User: How does a binder grip a site where greasy side chains and exposed loop backbone lie between helices bearing charged groups? The target is a bacterial methylated-DNA--protein-cysteine methyltransferase, and the binder is a nanobody.

Target sequence: MKYTRKYNSPIGLLTLASDGDSLTGLWIEGQAYFPKIDQTVLKKDDLPIFHETISWLETYFQGENPGFIPPISLKGTEFRKQVWNVLAEIPYGELITYGEIARQVSQNKNGKYVSPRAVGGAVGHNPISIIIPCHRVIGVDNRLTGYAGGLDVKIKLLEYEKIDSSRYRR

Starting nanobody: QLQLVESGGGLVQAGGSMRLSCAASGSLAHYQVGWHRQAPGKQRELVAAIKGDSTHYDDSVKGRFTISRDNTKNTVYLQMNSLKVEDTAVYYCARQELGGLLTNLYWGQGTQVTVSS

Backbone model:
Amino acid sequence: MKYTRKYNSPIGLLTLASDGDSLTGLWIEGQAYFPKIDQTVLKKDDLPIFHETISWLETYFQGENPGFIPPISLKGTEFRKQVWNVLAEIPYGELITYGEIARQVSQNKNGKYVSPRAVGGAVGHNPISIIIPCHRVIGVDNRLTGYAGGLDVKIKLLEYEKIDSSRYRR
Amino acid sequence: QLQLVESGGGLVQAGGSMRLSCAASGSLAHYQVGWHRQAPGKQRELVAAIKGDSTHYDDSVKGRFTISRDNTKNTVYLQMNSLKVEDTAVYYCARQELGGLLTNLYWGQGTQVTVSS
Repeated sequence: MKYTRKYNSPIGLLTLASDGDSLTGLWIEGQAYFPKIDQTVLKKDDLPIFHETISWLETYFQGENPGFIPPISLKGTEFRKQVWNVLAEIPYGELITYGEIARQVSQNKNGKYVSPRAVGGAVGHNPISIIIPCHRVIGVDNRLTGYAGGLDVKIKLLEYEKIDSSRYRR
Repeated sequence: QLQLVESGGGLVQAGGSMRLSCAASGSLAHYQVGWHRQAPGKQRELVAAIKGDSTHYDDSVKGRFTISRDNTKNTVYLQMNSLKVEDTAVYYCARQELGGLLTNLYWGQGTQVTVSS
């Protein structure tokens, strides 16, 4: 990452990161796996990618589906990127299980077994919170299980998407 | 390899119209395709995007630009109306990868649009 910007959101302070043209990170203050930001990284509020991402976030926090993805460039293992791509396709207001992600990733690997636990690790390392919608992933028996930003944040995000969180177990 | 070829750029007077085309060597169905632009000395910016029936526009072009696509021709279009000098840039087509490769934006070579006053 070369640039960062802060954004005050209804779920707390967000940190956006970019290489100049593409979004490379979006993190919630205090979340798990929040990266160390090197002193060579510049704060730059006026990048077009940050304005586009903030516009996306403003639409989202109005309870609307933005309907597009900002330009994204991610680093990670091939397995993590395969999982994150499945996450990115989960429709707004819909939920999917870790097992279903594992099945979809397995199909992309010619049916090779993919464990839901390994999927959980990749889901938790999602570098683009909200826009890559790992909050839309649940466990079996409607369990919320976890979220890098904490279960309270996960519940708020689901409710912005008009999902009745009372149907899901902590 | 996916190839994207932009065409339709050129010189146009302010207030005029122009249509850009992005022809793909492969399918654009189920992918997000975007038009981006880069003015001299500026960072590249997303201008418009289309995925399925959903469209998105940067505020600076809303009401003036229209993105559309023809999946039978693997082509995405950008209709640009009421052009301003500020719209002068190289315009790039990009496909955001689905499937396993969120990190892959496939870019075309770009087409120059110059709006004269």

Expert: It has to cover nonpolar surface while finding partners for the polar groups it shields from water. All structures and binding outcomes here are computed predictions, with nothing measured. Numbering runs sequentially along each chain and follows no antibody scheme.

At the start, binder Q32, L46 and H56 gather around target F68, while binder L102 and T103 in CDR3 lie against target L74. Every substitution is in the binder, and each mutant is compared with the parent sequence, meaning the best design so far.

User: Will G100N let the binder engage the target more strongly?

Expert: No, about as strongly, by prediction. This CDR3 glycine makes a backbone hydrogen bond to target N85, whereas asparagine only grazes target Q82. The bond appears dispensable, and the parent sequence stays unchanged.

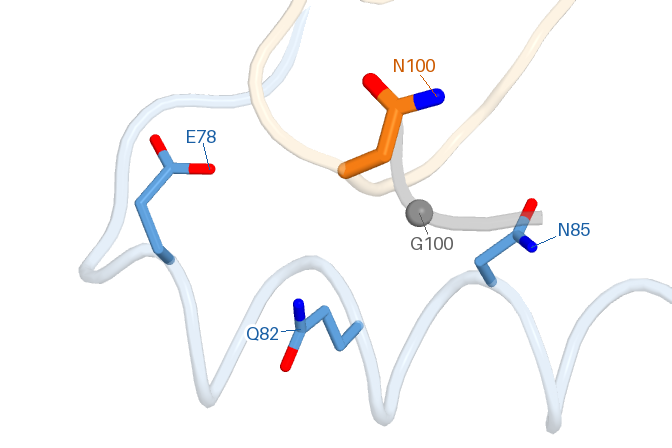
G100N is shown near target E78, Q82 and N85, with the old residue gray, the new side chain orange and target residues blue. Each close-up shows one of several predicted models, with close polar atoms joined by dashes; a bond that most other predictions lack is treated as absent in the text.

User: Up, down, or flat: predicted binding after G100H?

Expert: Flat. Histidine gives up the same bond and just brushes target N85 and E89. Binder Q43, R44 and L46 also lose their respective contacts with target G20, D21 and P71, at no evident net cost. Glycine stays.

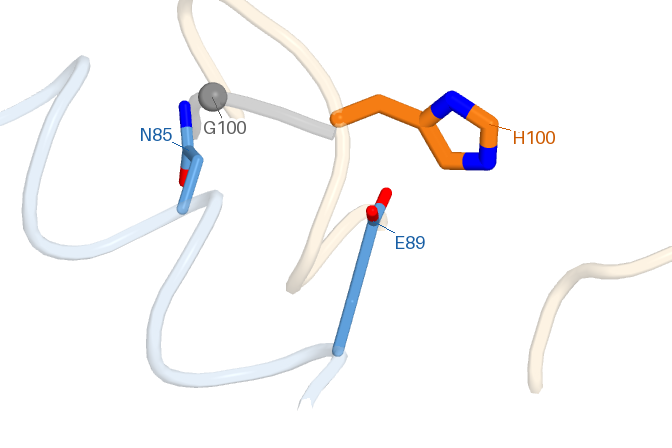
G100H is shown with target N85 and E89, the old binder overlaid on the new pose.

User: Determine whether the G100S mutant retains, exceeds, or falls short of the parent sequence's binding.

Expert: It retains it in the model. Serine trades the bond to target N85 for a faint touch on target K81, and binder N104 gains contact with target S73. Position 100 seems tolerant of different sizes, and serine is not adopted.

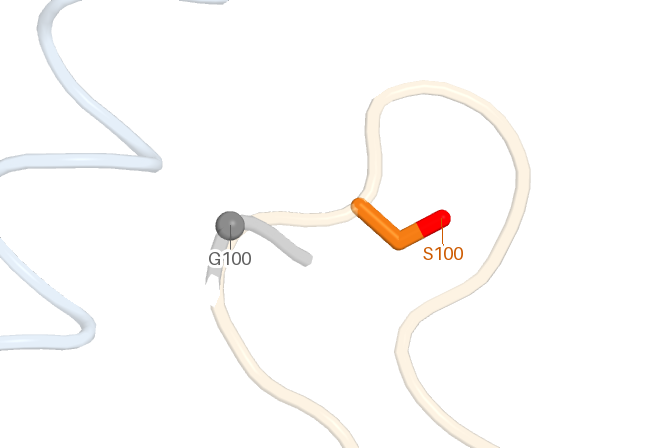
G100S is shown with the old binder overlaid on the new pose and no target residue close enough to draw.

User: Tell me whether Q32I loses or gains affinity relative to the parent sequence.

Expert: It loses a great deal of predicted affinity. The CDR1 glutamine rests against target F68 and I69 and hydrogen-bonds to the I69 backbone. With isoleucine, the binder has no reliable placement. A hydrocarbon side chain cannot supply that bond, a plausible reason for the loss, so Q32 stays.

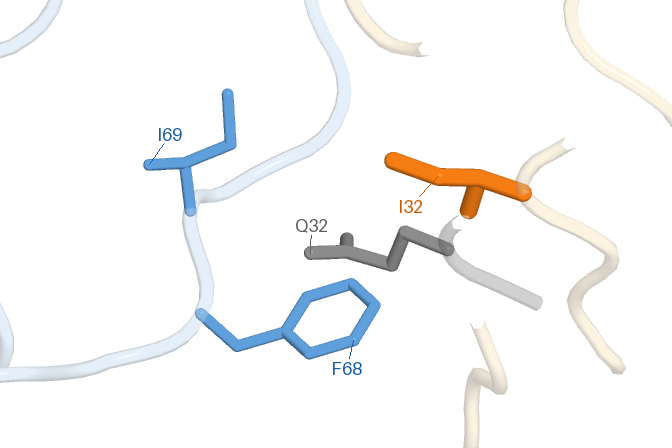
Q32I is shown with target F68 and I69.

User: Is binding lost with Q96Y?

Expert: No, predicted binding is gained. Glutamine in CDR3 only skims target P70, P71 and I72, whereas tyrosine settles against P71. Aromatic faces pair well with proline rings, which may explain the gain. The pose also shifts, and binder Q32, H36 and Q43 stop packing against target I69, P71 and G20, respectively. Q96Y enters the parent sequence.

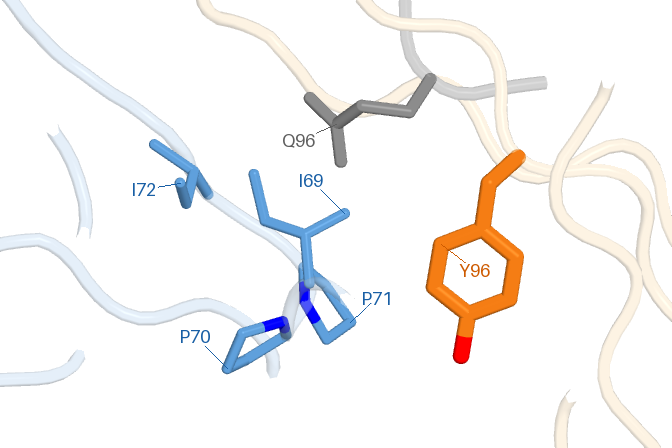
Q96Y is shown with target I69, P70, P71 and I72.

User: Will H56A together with L105I let the binder engage the target more strongly?

Expert: No, it is predicted to engage far less strongly. In the parent sequence, binder H56 lies against target F68 and binder L105 against target P71, but the mutant cannot be placed with confidence. Removing a ring or moving a branch could each spoil the fit. Neither can be blamed separately, and both are dropped.

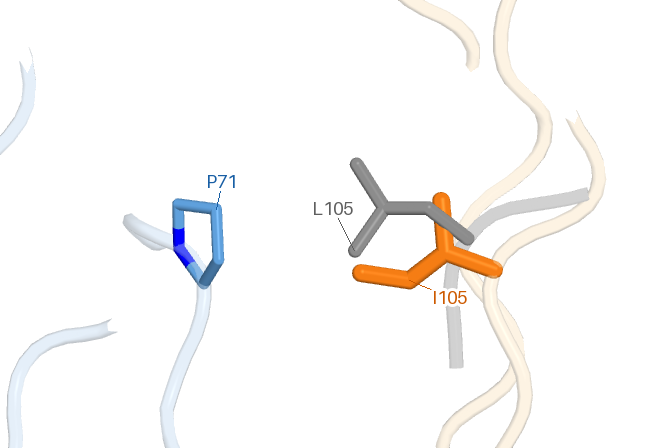
L105I is shown with target P71, the mutant overlaid on the earlier design's pose.

User: Up, down, or flat: predicted binding after H56M alone?

Expert: Far down. Methionine still touches target F68, but binder L46 loses that ring and binder S54 loses target G67. New contacts from binder Q43, R44 and A49 to target G20, D21 and F68, respectively, do not compensate. Histidine's flat, polar ring may organize this patch in a way a flexible chain cannot, and it stays.

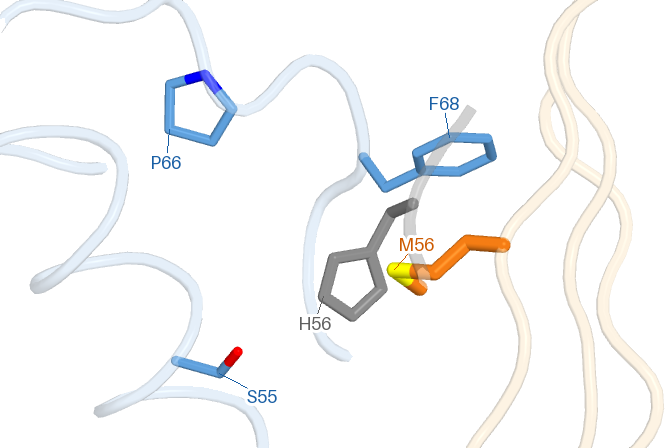
H56M is shown with target S55, P66 and F68.

User: Determine whether T103L retains, exceeds, or falls short of the parent sequence's binding.

Expert: It is predicted to retain it. Threonine hydrogen-bonds to the backbone of target I72 through both its own backbone and its side chain. Leucine instead makes nonpolar contact with target I72 and L74. This looks like an even trade of hydrogen bonding for packing, and T103 remains.

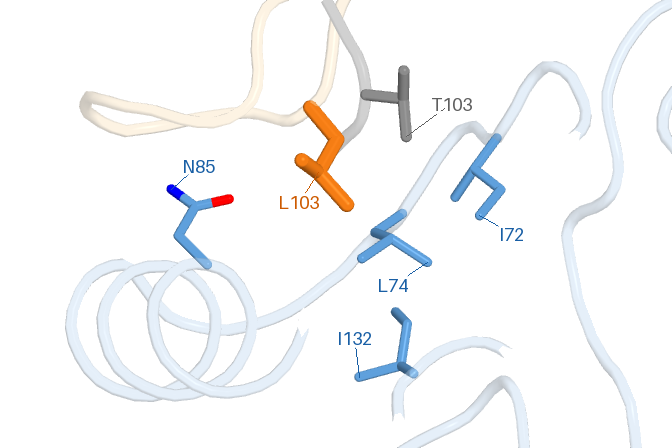
T103L is shown with target I72, L74, N85 and I132, the old binder overlaid on the new pose.

User: Does the mutant with G100T and L102I lose or gain affinity?

Expert: It gains predicted affinity. Binder position 100 goes from grazing target K81 and N85 to grazing K81, and position 102 stays in light contact with target I72 and S73. Elsewhere, binder L98 now packs against target I72 and binder L101 against target K81, although binder D59 approaches the like-charged target E58.

Both new residues branch close to the backbone, which may shape CDR3 so that the neighboring leucines reach the target. Their effects cannot be separated, and both join the parent sequence.

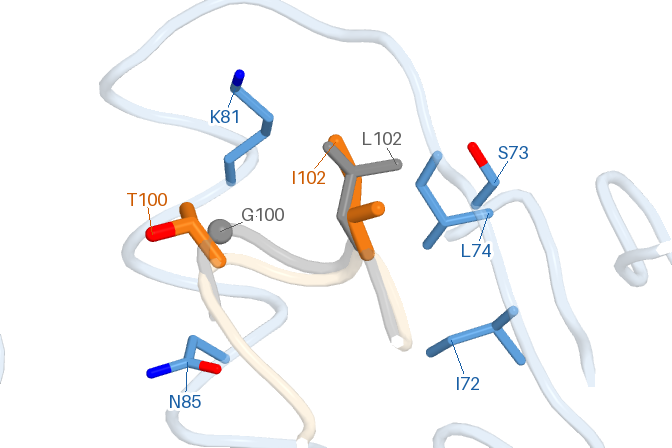
G100T and L102I are shown with target I72, S73, L74, K81 and N85.

User: Is binding lost with Q32L?

Expert: Yes, predicted binding declines sharply. Glutamine still contacts target F68 and bonds to the target I69 backbone, while the leucine mutant has no dependable pose. Leucine branches differently from isoleucine yet also fares badly, pointing toward the missing amide. Q32 stays.

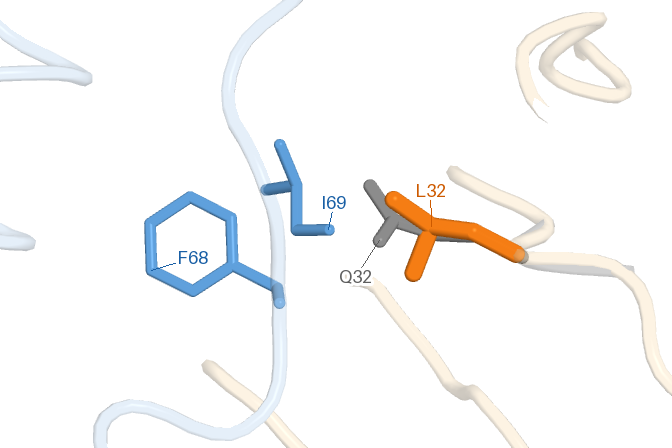
Q32L is shown with target F68 and I69, the mutant overlaid on the earlier design's pose.

User: Will Q32F let the binder engage the target more strongly?

Expert: No, far less strongly in the prediction. Phenylalanine could in principle stack with target F68, but no trustworthy binding arrangement emerges. It adds bulk and cannot replace glutamine's hydrogen bond to target I69, so the same explanation fits. Glutamine is kept.

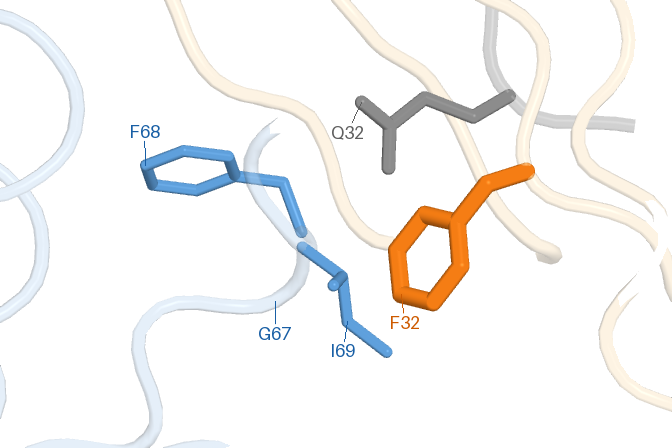
Q32F is shown with target G67, F68 and I69.

User: Up, down, or flat: predicted binding after G99R?

Expert: Up. Glycine lightly touches target N85, and arginine has no persistent target partner, so the contacts do not explain the gain. Replacing glycine might restrict the motion of CDR3, but that is conjecture. G99R is carried forward.

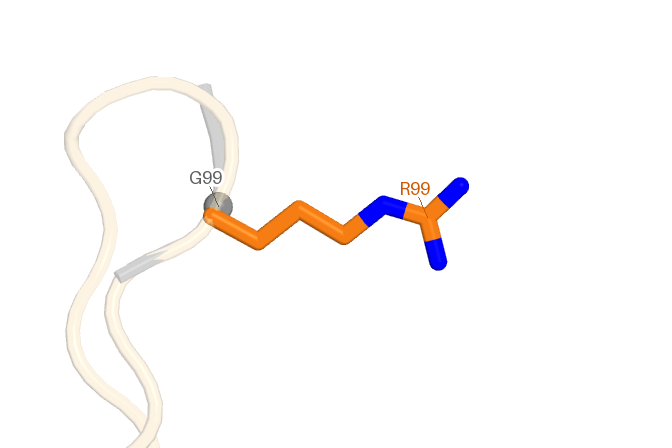
G99R is shown with no target residue close enough to draw.

User: Determine whether H30K retains, exceeds, or falls short of the parent sequence's binding.

Expert: It retains it, as modelled. Neither histidine nor lysine keeps contact with the target from this CDR1 position, so the added positive charge presumably has little to act on. H30 remains.

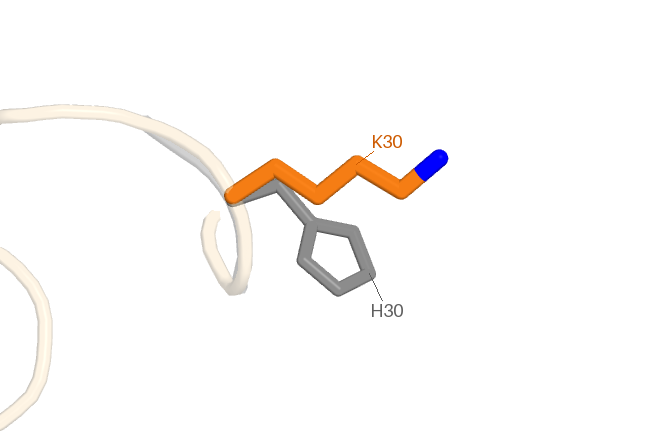
H30K is shown without target residues, as none lies near enough.

User: Tell me whether I102T loses or gains affinity.

Expert: Neither gain nor loss is predicted. Both side chains merely skim target I72, S73 and L74, though binder L105 loses its packing against target P71. Threonine keeps isoleucine's branching while adding a hydroxyl, suggesting that this position need not be fully nonpolar. The parent sequence keeps I102.

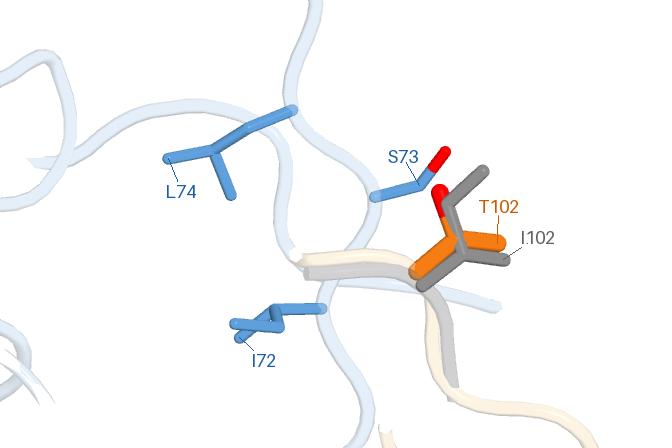
I102T is shown with target I72, S73 and L74.

User: Is binding lost with Y57F?

Expert: No, it is expected to be preserved. The CDR2 tyrosine has only a glancing contact with target S55, and phenylalanine has no lasting one. The hydroxyl seems to contribute little, and the substitution is not adopted.

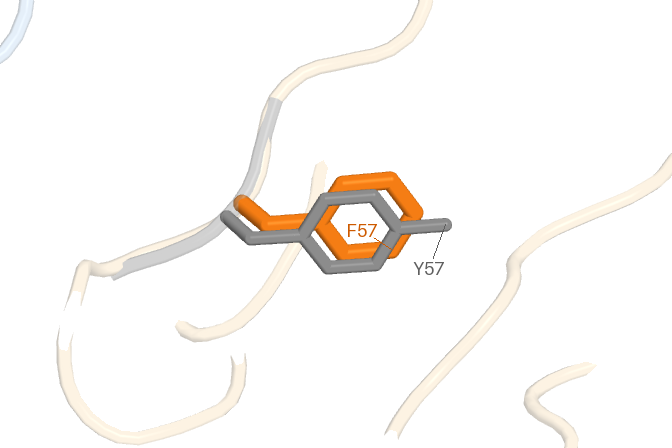
Y57F is shown with no target residue within drawing distance.

User: Will T100Q let the binder engage the target more strongly?

Expert: No, about as strongly in the model. Threonine and glutamine both just reach target N85. That fits the tolerance seen earlier and suggests that threonine's branching is not essential in this background. T100 stays.

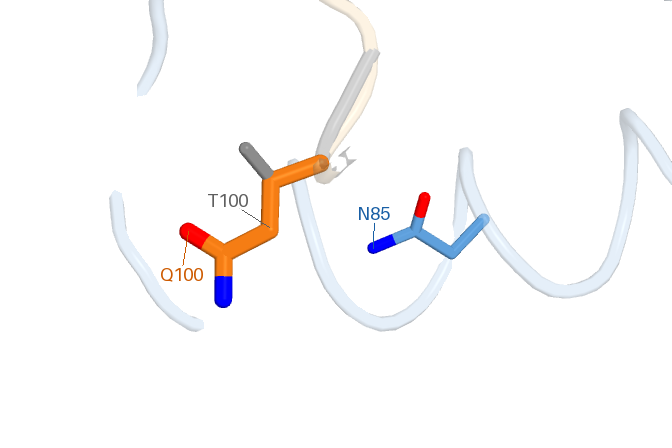
T100Q is shown with target N85.

User: Up, down, or flat: predicted binding after D58N?

Expert: Down by a large margin. The CDR2 aspartate hydrogen-bonds to target H51, whereas asparagine bonds to target E52, as binder H56 now does too. In CDR3, binder L98 leaves target I72, and binder L101 loses its backbone bond to target L74. Binder I102 gains packing against that leucine and binder D59 moves away from target E58, but these changes do not offset the loss.

Asparagine is neutral and can donate a hydrogen bond, so the switch of partner may pull the wider interface out of register. D58 stays.

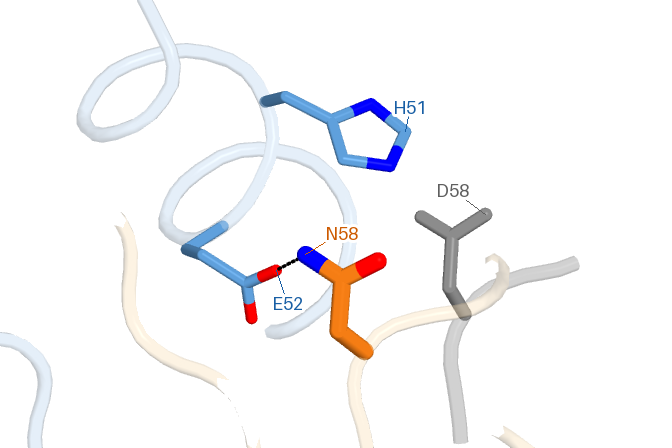
D58N is shown with target H51 and E52.

User: Which design ranks highest overall?

Expert: The mutant carrying Q96Y, G99R, G100T and L102I. Its predicted binding is far better than the starting nanobody's, and its interface is modelled with confidence.

Its sequence is: QLQLVESGGGLVQAGGSMRLSCAASGSLAHYQVGWHRQAPGKQRELVAAIKGDSTHYDDSVKGRFTISRDNTKNTVYLQMNSLKVEDTAVYYCARYELRTLITNLYWGQGTQVTVSS

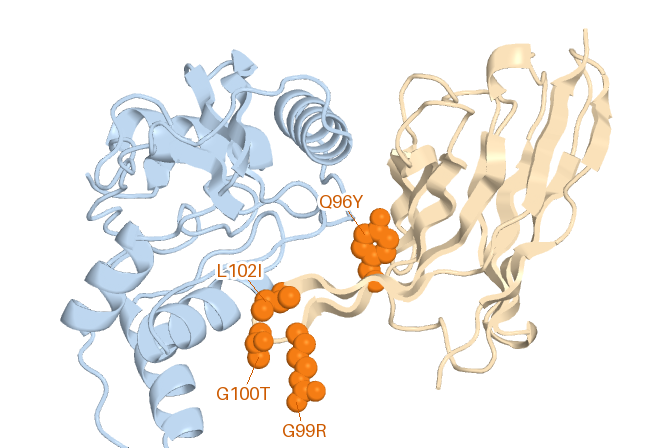
The whole final complex is shown with the target pale blue, the binder pale orange and the side chains that differ from the start as orange spheres.

User: What does this target want from a binder?

Expert: The predictions favor packing along the target loop from F68 to L74, combined with hydrogen bonds to its backbone. Around target F68, they favor histidine at binder position 56 and glutamine at 32, whose amide reaches the target I69 backbone. Nearby, they favor aspartate at binder position 58, facing target H51. Binder framework residues Q43 and E45 rest against target P48, and binder L46 against target E52.

In CDR3, the favored arrangement puts the aromatic binder Y96 against target P71, alongside binder L105. Binder T103 bonds to the target I72 backbone, though leucine serves about as well. Binder L98 covers target I72, and binder L101 nestles among target L74, K81, W84 and N85 while bonding to the L74 backbone. The value of these two leucines is inferred from contacts alone.

Binder positions 30, 57, 100 and 102 tolerate the alternatives tried, and arginine is favored over glycine at 99 despite having no steady partner. The predictions argue against hydrophobic replacements for binder Q32, methionine at 56, the H56A and L105I pair, and asparagine at 58. Even beside a greasy target residue, they favor keeping well-placed polar side chains.